# Swap by swap: a nanobody against ribosomal protein bS6

The starting design is a 119-residue nanobody that lays its CDR3 loop along a strand of the target, small ribosomal subunit protein bS6 from the Terrabacteria group. All structures and outcomes here are computed predictions, plausible but untested by experiment.

Target: MNKYEIMFIVKSTLDEETIKKTSEDLQKLINIKPSKVVEFKEMGRKKLAYPIKKEVSGYYFVMNVEATHETLAEFDRKVTINENVLRHLIIKVEGE

Starting design: EVQLVESGGGLVKPGGSLRLSCAASGFTFPPERMFWFRQAPGKEREFVSAISIGGITYYADSVKGRFTISRDNAKNSLYLQMNSLRAEDTAVYYCVTLGREGHILILYWGQGTLVTVSS

In silico complex, binder last:
């Protein structure tokens, strides 16, 4: 298992309940033993520049996870096709 | 394994220059994009500059005209020439590359090199 930081951006034009449900569904994709979400942070409405794509406005979430390759691959596949998610980014965390 | 090792940080007076280097290893092919990011104490990580494998460059407005990014694809090295340094450039500078684990797009982040601009 490896440690990752995952950021994802939900459409801020959606109602609050849909934004919350989207974030909960994404956490469930990781929380399949032995993979788990270690820390989850709601960053709120932001416009940030991240290295992969131009700035995106939306509702930002960041989570620190411990995940197997299989769990991460399924998460990546599902989040990529989720219509409520504008962008996601997976950062491999080196051990401290 | 992918490793990114930054070097060239140090203490410099305002108006001075530094050249940062990043040695990238563990890639089968040169990374499509390489980046410099920085993080000042108490602040979030901030984009500084990017360069594509084809040599197309991008800069944050705050550094445009003062910083020059370059890369050597044969050595898998990334460079940042920093001129006319200011106190606000004080930060830990990170080398960042975009790679893959299987089909998953992954961002690799170095440990950073400290740049301090002070009288």
């Amino acid at each position: 298992m490896n440690k990752y930081e995952i950021m994802f951006i939900v459409k801020s034009t959606l109602d609050e309940e849909t934004i919350k449900k989207t974030s909960e569904d994404l956490q469930k994709l990781i929380n399949i033993k032995p993979s788990k979400v270690v820390e989850f942070k709601e960053m709120g409405r932001k416009k940030l520049a991240y290295p992969i794509k131009k700035e995106v406005s939306g509702y930002y979430f960041v989570m620190n996870v411990e995940a197997t390759h299989e769990t991460l691959a399924e998460f990546d596949r599902k989040v990529t096709i989720n219509e409520n998610v504008l962008r996601h980014l997976i950062i491999k965390v080196e051990g401290e | 394994e992918v490793q990114l090792v930054e070097s060239g940080g140090g203490l410099v007076k305002p108006g001075g220059s530094l050249r940062l280097s990043c040695a990238a290893s563990g890639f089968t092919f040169p990374p499509e994009r390489m980046f410099w990011f920085r993080q000042a104490p108490g602040k979030e990580r901030e984009f500084v500059s990017a360069i594509s494998i084809g040599g197309i460059t991008y800069y944050a407005d705050s550094v445009k005209g003062r910083f020059t990014i370059s890369r050597d694809n044969a050595k898998n090295s990334l460079y940042l020439q920093m001129n006319s340094l200011r106190a606000e450039d004080t930060a830990v500078y990170y080398c960042v590359t975009l790679g893959r684990e299987g089909h998953i797009l992954i961002l690799y982040w170095g440990q950073g090199t400290l740049v301090t601009v002070s009288s």

Numbering runs sequentially along each chain, without an antibody scheme. Residues belong to the binder unless marked as the target's.

In CDR3, L107 forms backbone hydrogen bonds with target I90 and K92 and nestles among target P51, I52, L89 and I91. I106 lies against target Y4, I90 and K92, Y108 against target K92, and I104 against the target's helical L72, A73 and D76. F35 and F37 meet target P51. E101 hydrogen-bonds to target Y4, and salt bridges join E101 to target K92 and R45 to target E5.

Each round makes swaps in the incumbent, the best design so far.

## Round 1: F29->S + R33->A + I53->R + G54->D

Do these swaps bring about stronger binding than the starting design's?

Result: No, predicted binding weakens. Of the four residues, only R33 reaches the target beforehand, grazing its I52. The variant cannot be placed reliably, so contacts do not explain the loss. The starting design stays.

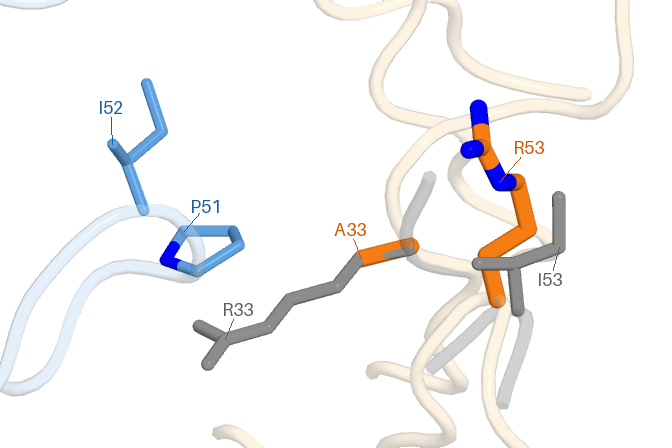
R33->A + I53->R overlaid on the earlier pose near target P51 and I52, with old side chains gray, new ones orange and target residues blue. Dashes in these pictures mark polar contacts in a single prediction; the discussion ignores those that don't recur across predictions.

## Round 2: R33->E + G102->T

Does this pair strengthen or weaken the complex?

Result: It greatly weakens the modelled complex. Position 33, beside target I52, reverses its charge, and a flexible CDR3 glycine with no lasting contact becomes a branched threonine. No dependable pose emerges to show which matters, and the pair is dropped.

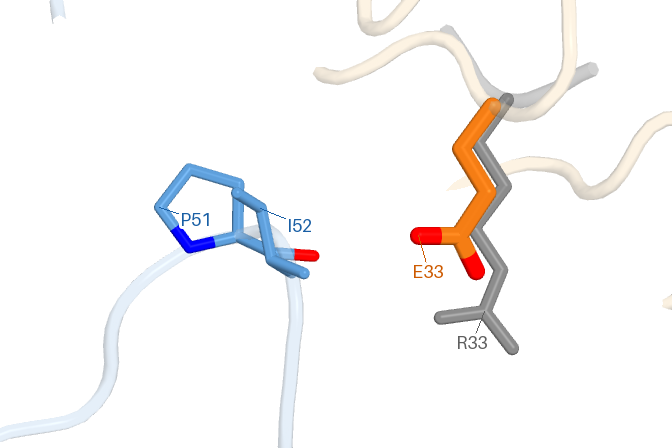
R33->E overlaid on the earlier pose, with target P51 and I52.

## Round 3: F29->S + Y58->Q

Do these swaps make the nanobody bind better?

Result: Yes, predicted binding goes up, and this becomes the incumbent. Neither position holds a steady target contact before or after. Elsewhere, W109 gains a backbone hydrogen bond with target K92, so trading the two aromatics for polar residues may help indirectly by extending the strand pairing.

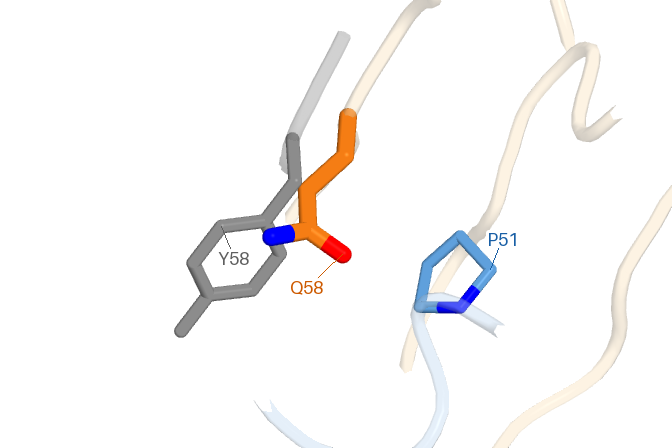
Y58->Q, shown with target P51.

## Round 4: R33->L + G54->D

Does this pair give stronger binding than the incumbent's?

Result: No, computed binding weakens sharply, with no reliable pose. In the incumbent, R33 rests on target I52 and hydrogen-bonds to the backbone of target P51 and I52. A leucine side chain cannot make those bonds, which may matter in this pose. G54 has no steady contact to lose.

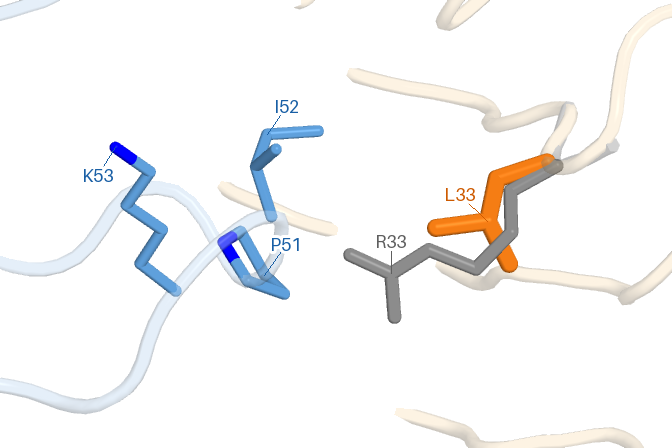
R33->L overlaid on the earlier pose, with target P51, I52 and K53.

## Round 5: L107->R + Y108->L

Is the complex stronger or weaker with these swaps?

Result: Much weaker, the prediction says, and its arrangement is uncertain. L107 pairs with the target strand and presses against target I91, while Y108 covers target K92. Putting a charge into that nonpolar setting is probably costly, though losing the aromatic ring may contribute.

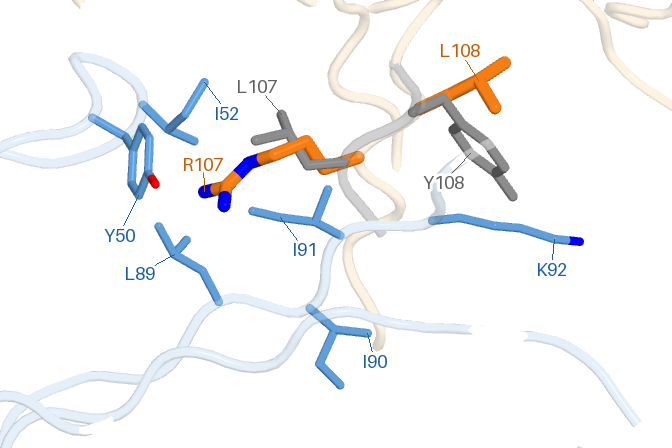
L107->R + Y108->L overlaid on the earlier pose, along target L89 to K92.

## Round 6: R33->E + I53->K + G102->T + I106->M

Does this set improve binding?

Result: Yes, modelled binding rises, and all four swaps carry forward. T102 settles against target H69, which glycine only brushed, and M106 reaches target Y4 as well as I90. E33 gives up arginine's contacts, and binder K53 makes no steady ones.

The pose shifts, separating F37 from target Y50, R45 from target E5 and E101 from target Y4. Two of these swaps lost together in round 2, so their effect appears to depend on their company.

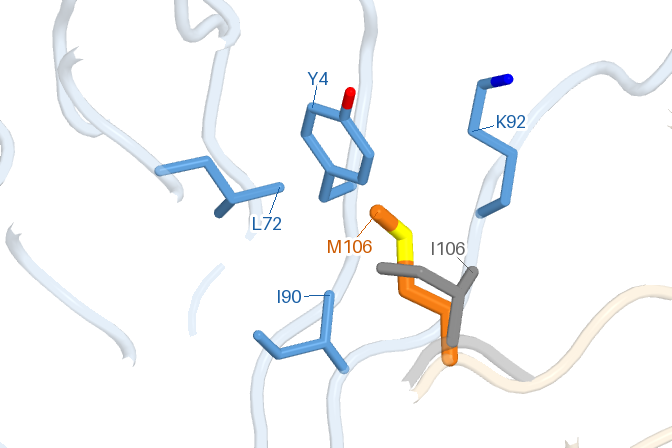
I106->M among target Y4, L72, I90 and K92.

## Round 7: G54->D + M106->I

Does this pair bring about stronger binding than the incumbent's?

Result: Yes, stronger binding is predicted, making this the new incumbent. Restored I106 keeps target I90 and trades target Y4 for K92. Branched isoleucine favors strand conformations and may suit this stretch better than flexible methionine. Position 54 has no steady contact either way, but an indirect contribution remains possible.

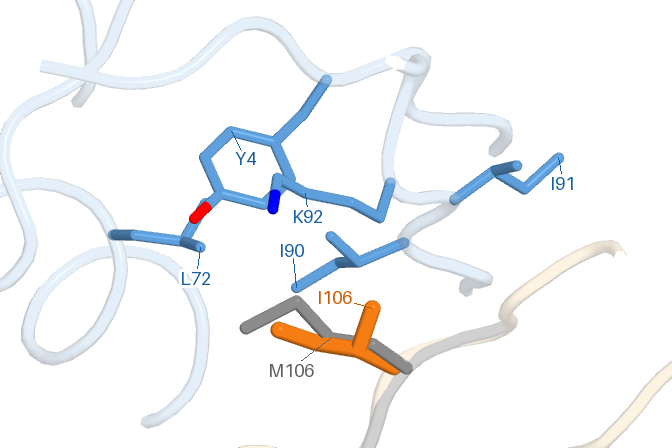
M106->I among target Y4, L72, I90, I91 and K92.

## Round 8: Q58->S + T102->S + L107->F + Y108->H

Do these swaps strengthen or weaken the complex?

Result: They weaken the computed complex. Q58 by now leans on target K53 and hydrogen-bonds to its backbone, whereas serine only skims it. S102 likewise scarcely reaches target H69. F107 keeps the strand pairing but loses target P51, and H108 still meets target K92. Several small losses may add up.

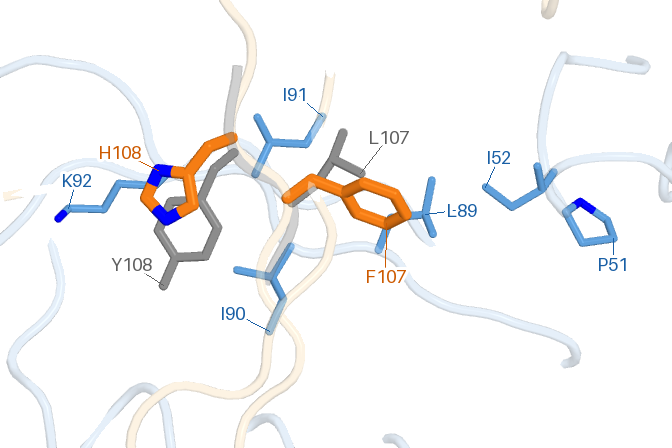
L107->F + Y108->H with target P51, I52 and L89 to K92.

## Round 9: V96->W + L107->Q

Does the nanobody bind better with this pair?

Result: No, it is expected to bind far worse, and it finds no convincing pose. Glutamine puts a polar amide where leucine meets target P51, L89 and I91. Bulky tryptophan may also crowd target P51, which V96 just touches.

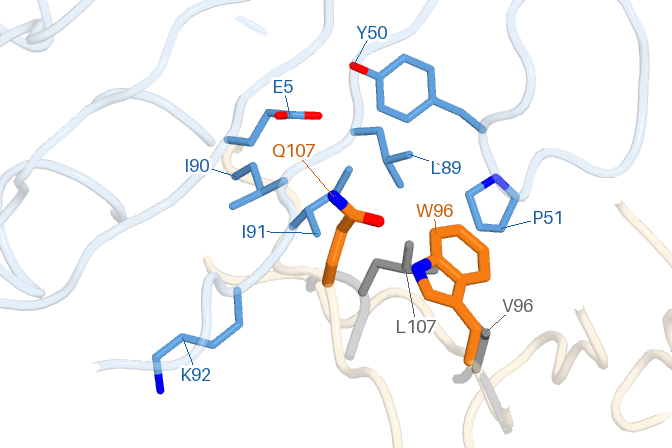
V96->W + L107->Q overlaid on the earlier pose, near target P51, L89 and I91.

## Round 10: D54->G + I56->S + G99->P + T102->G

Does this set yield stronger binding than the incumbent's?

Result: No, predicted binding falls steeply. Only T102 has a steady contact to lose, with target H69. Proline at 99 could also distort CDR3 by restricting its backbone, but without a trustworthy pose the cause stays open.

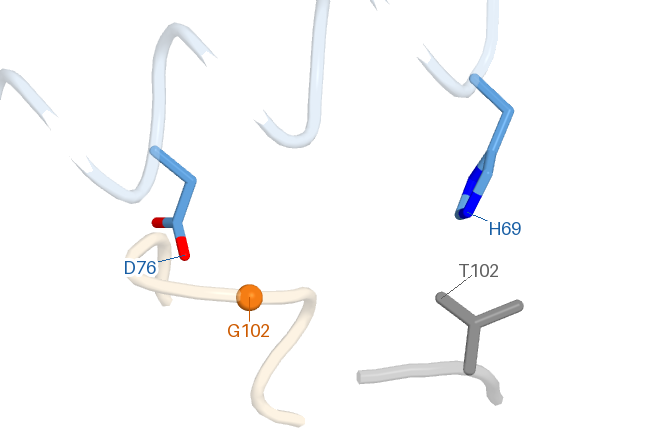
T102->G overlaid on the earlier pose, with target H69 and D76.

## Round 11: E101->L + T102->G

Does this pair tighten or loosen the complex?

Result: It loosens the modelled complex. Contact with target H69 passes from position 102 to L101, where glutamate had no steady partner, and I106 gains target Y4. The new contacts apparently fail to repay the loss of threonine, glutamate or both.

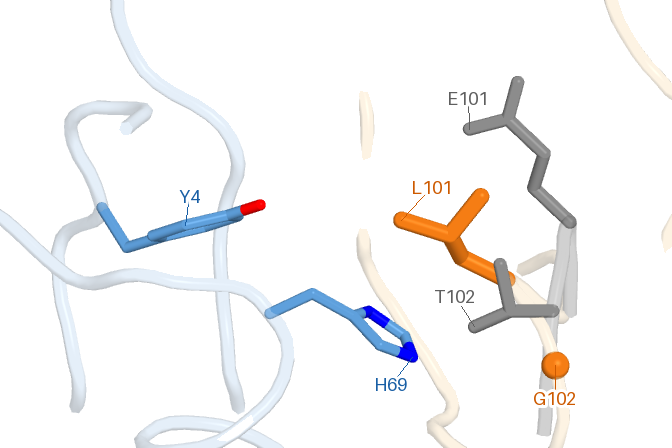
E101->L + T102->G with target Y4 and H69.

## Round 12: E33->R + I104->V + I106->D + L107->N

Do these swaps make for better binding?

Result: No, computed binding is far worse, and the pose is unresolved. Aspartate and asparagine replace hydrophobic side chains lying along target L89 to K92, and stripping water from such polar groups is probably expensive. Valine also offers the target helix less surface, while arginine brings positive charge to where E33 meets target K53.

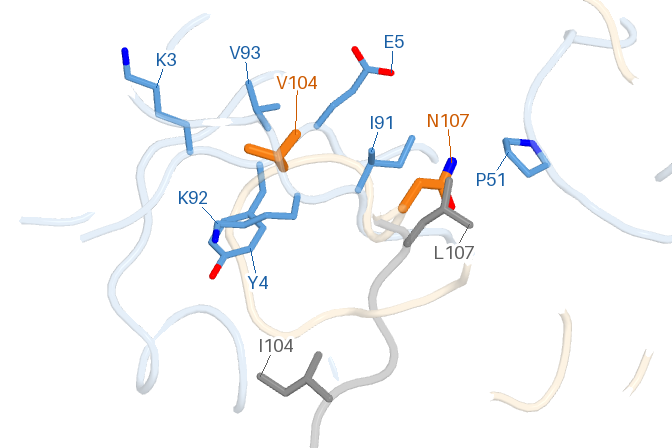
I104->V + L107->N overlaid on the earlier pose, with target residues including Y4, P51, I91 and K92.

## Round 13: T102->G + L105->D

Does this pair bring about stronger binding than the incumbent's?

Result: No, much weaker binding is predicted. Glycine loses target H69, while D105, like leucine, only grazes target I90. A charge beside that nonpolar residue may be unwelcome. The pose shifts, and R45 bridging to target E5 and F47 meeting target P51 do not compensate.

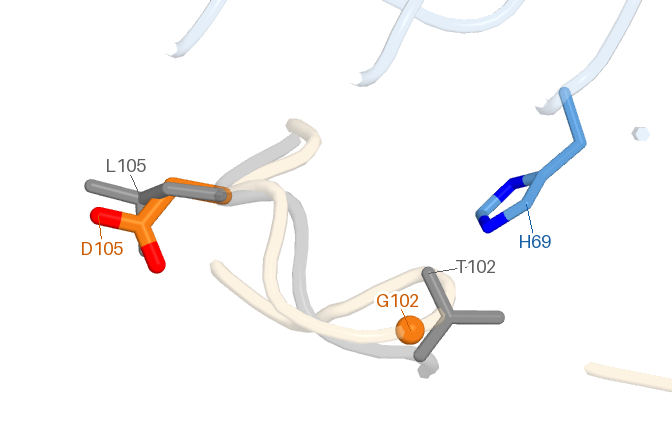
T102->G + L105->D, shown with target H69.

## Round 14: L105->F + Y108->Q

Do these swaps strengthen or weaken the complex?

Result: They weaken it greatly in the prediction, leaving no credible pose. Glutamine removes the ring lying against target K92, a plausible cost because aromatics suit lysine's long side chain. L105 hardly contacts target I90, but replacing it could alter the loop's shape.

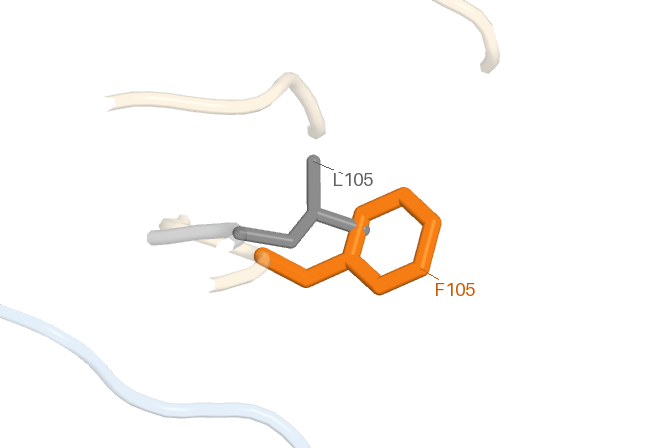
L105->F, with no target residue close enough to draw.

## Round 15: L98->V + L107->K

Does this pair help the nanobody bind?

Result: No, expected binding drops sharply, and the variant has no reliable placement. L98 only brushes target L89, whereas L107 fits against target P51, L89 and I91. As in round 5, a charge on this hydrophobic patch is the likelier cause.

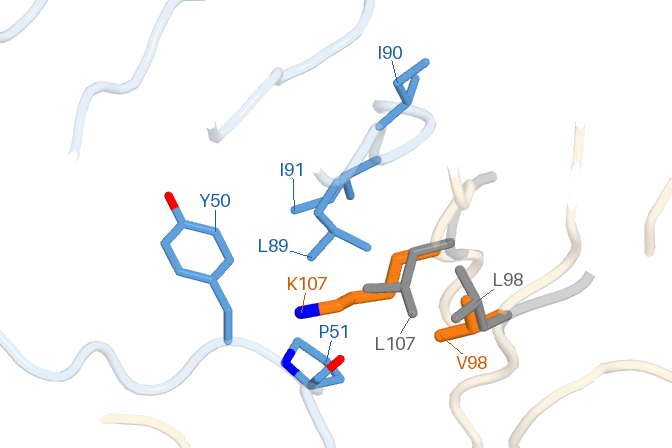
L98->V + L107->K overlaid on the earlier pose, near target P51, L89 and I91.

## Round 16: L98->F + T102->Q

Do these swaps give stronger binding than the incumbent's?

Result: No, modelled binding is far weaker. Yet F98 sits against target P51 and L89, Q102 keeps target H69, and salt bridges return from R45 to target E5 and from E101 to target K92. The contacts do not explain this loss.

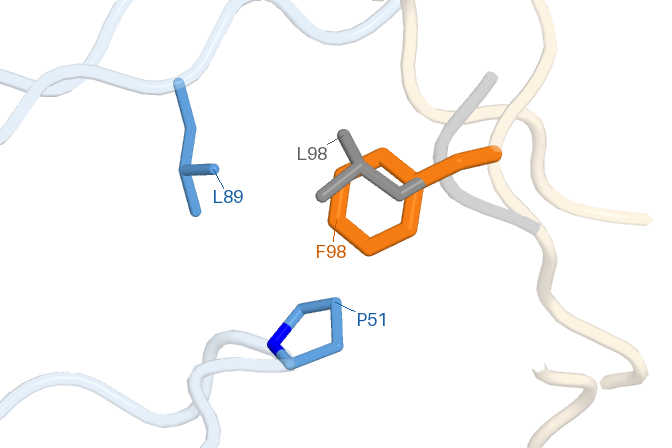
L98->F with target P51 and L89.

## Round 17: E33->L + K53->R + Q58->R + T102->G

Is the complex stronger or weaker with this set?

Result: It is predicted to be much weaker. Positions 33 and 58 both let go of target K53, leaving R58 skimming target I52, and glycine loses target H69. Binder position 53 still has no steady partner. Releasing both sites may explain the shifted pose, in which E101 bridges to target K92.

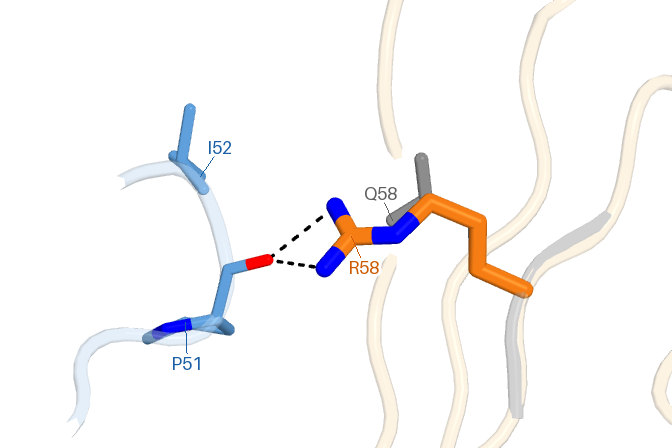
Q58->R near target P51 and I52, with the old binder overlaid on the new pose.

## Round 18: E33->M + G99->Y + T102->G + H103->F

Do these swaps improve binding?

Result: No, computed binding is far worse, in a different pose. M33 moves from target K53 to P51 and I52, G102 loses target H69, and position 99 stays unengaged. Unlike histidine, F103 spreads across target H69, L72, A73, D76 and I90. It may compete for the surface I104 occupies in the incumbent.

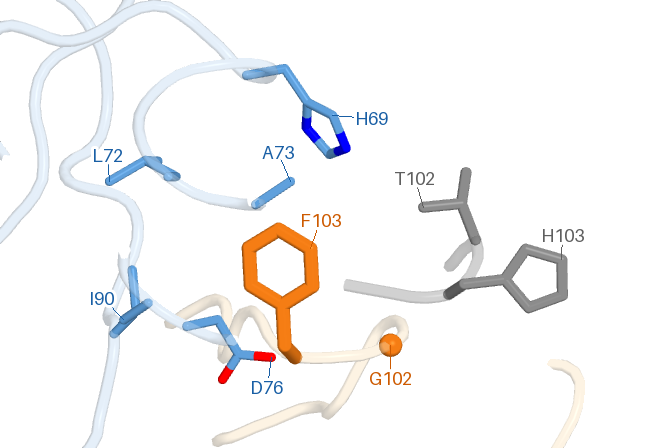
T102->G + H103->F near target H69, L72, A73, D76 and I90, with the old binder overlaid on the new pose.

## Round 19: I106->L + L107->G

Does this pair bring about stronger binding than the incumbent's?

Result: No, predicted binding weakens greatly. G107 keeps the backbone hydrogen bonds but has no side chain for target P51, L89 and I91. L106 trades target K92 for Y4. As the pose shifts, L98 meets target L89, W109 meets target I91 and E44 bridges to target K46. Strand pairing seems to need well-fitted side chains too.

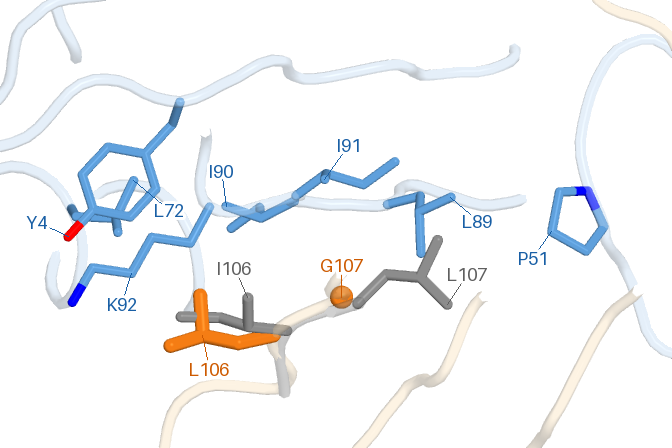
I106->L + L107->G with target Y4, P51, L72 and L89 to K92.

## The final design

The best design comes from round 7 and is predicted to bind far better than the start. It carries F29->S + R33->E + I53->K + G54->D + Y58->Q + G102->T.

Final sequence: EVQLVESGGGLVKPGGSLRLSCAASGFTSPPEEMFWFRQAPGKEREFVSAISKDGITQYADSVKGRFTISRDNAKNSLYLQMNSLRAEDTAVYYCVTLGRETHILILYWGQGTLVTVSS

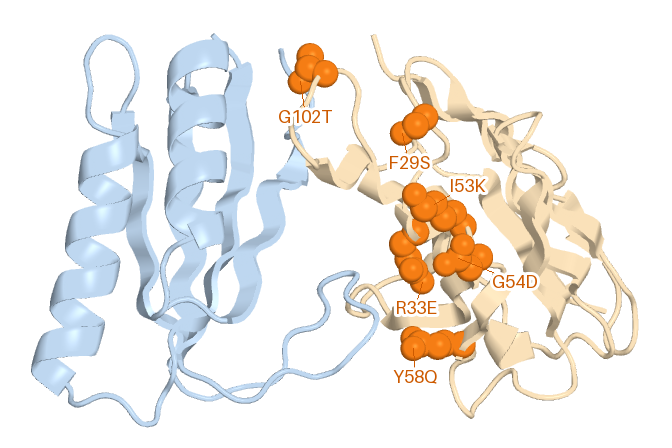
The final complex, with the target pale blue, the binder pale orange and side chains that differ from the start as orange spheres.

## What does this target want from a binder?

The predictions favor a CDR3 that pairs its backbone with target I90 and K92 and covers the surrounding surface with hydrophobic side chains. That means leucine at 107 for target P51, L89 and I91, isoleucine at 106 along the strand, isoleucine at 104 on the helix, and tyrosine at 108 over target K92. Aromatic F35, F37 and W109 gather around target P51.

At the edges, they favor polar residues with suitable reach: threonine at 102 for target H69, and glutamate at 33 with glutamine at 58 for target K53. No swap is tried alone, so these preferences are inferences.

They disfavor charged or polar residues, glycine or a bulky ring at 107, aspartate at 105 or 106, and a return to glycine at 102. Extra salt bridges or larger aromatics do not by themselves ensure better predicted binding.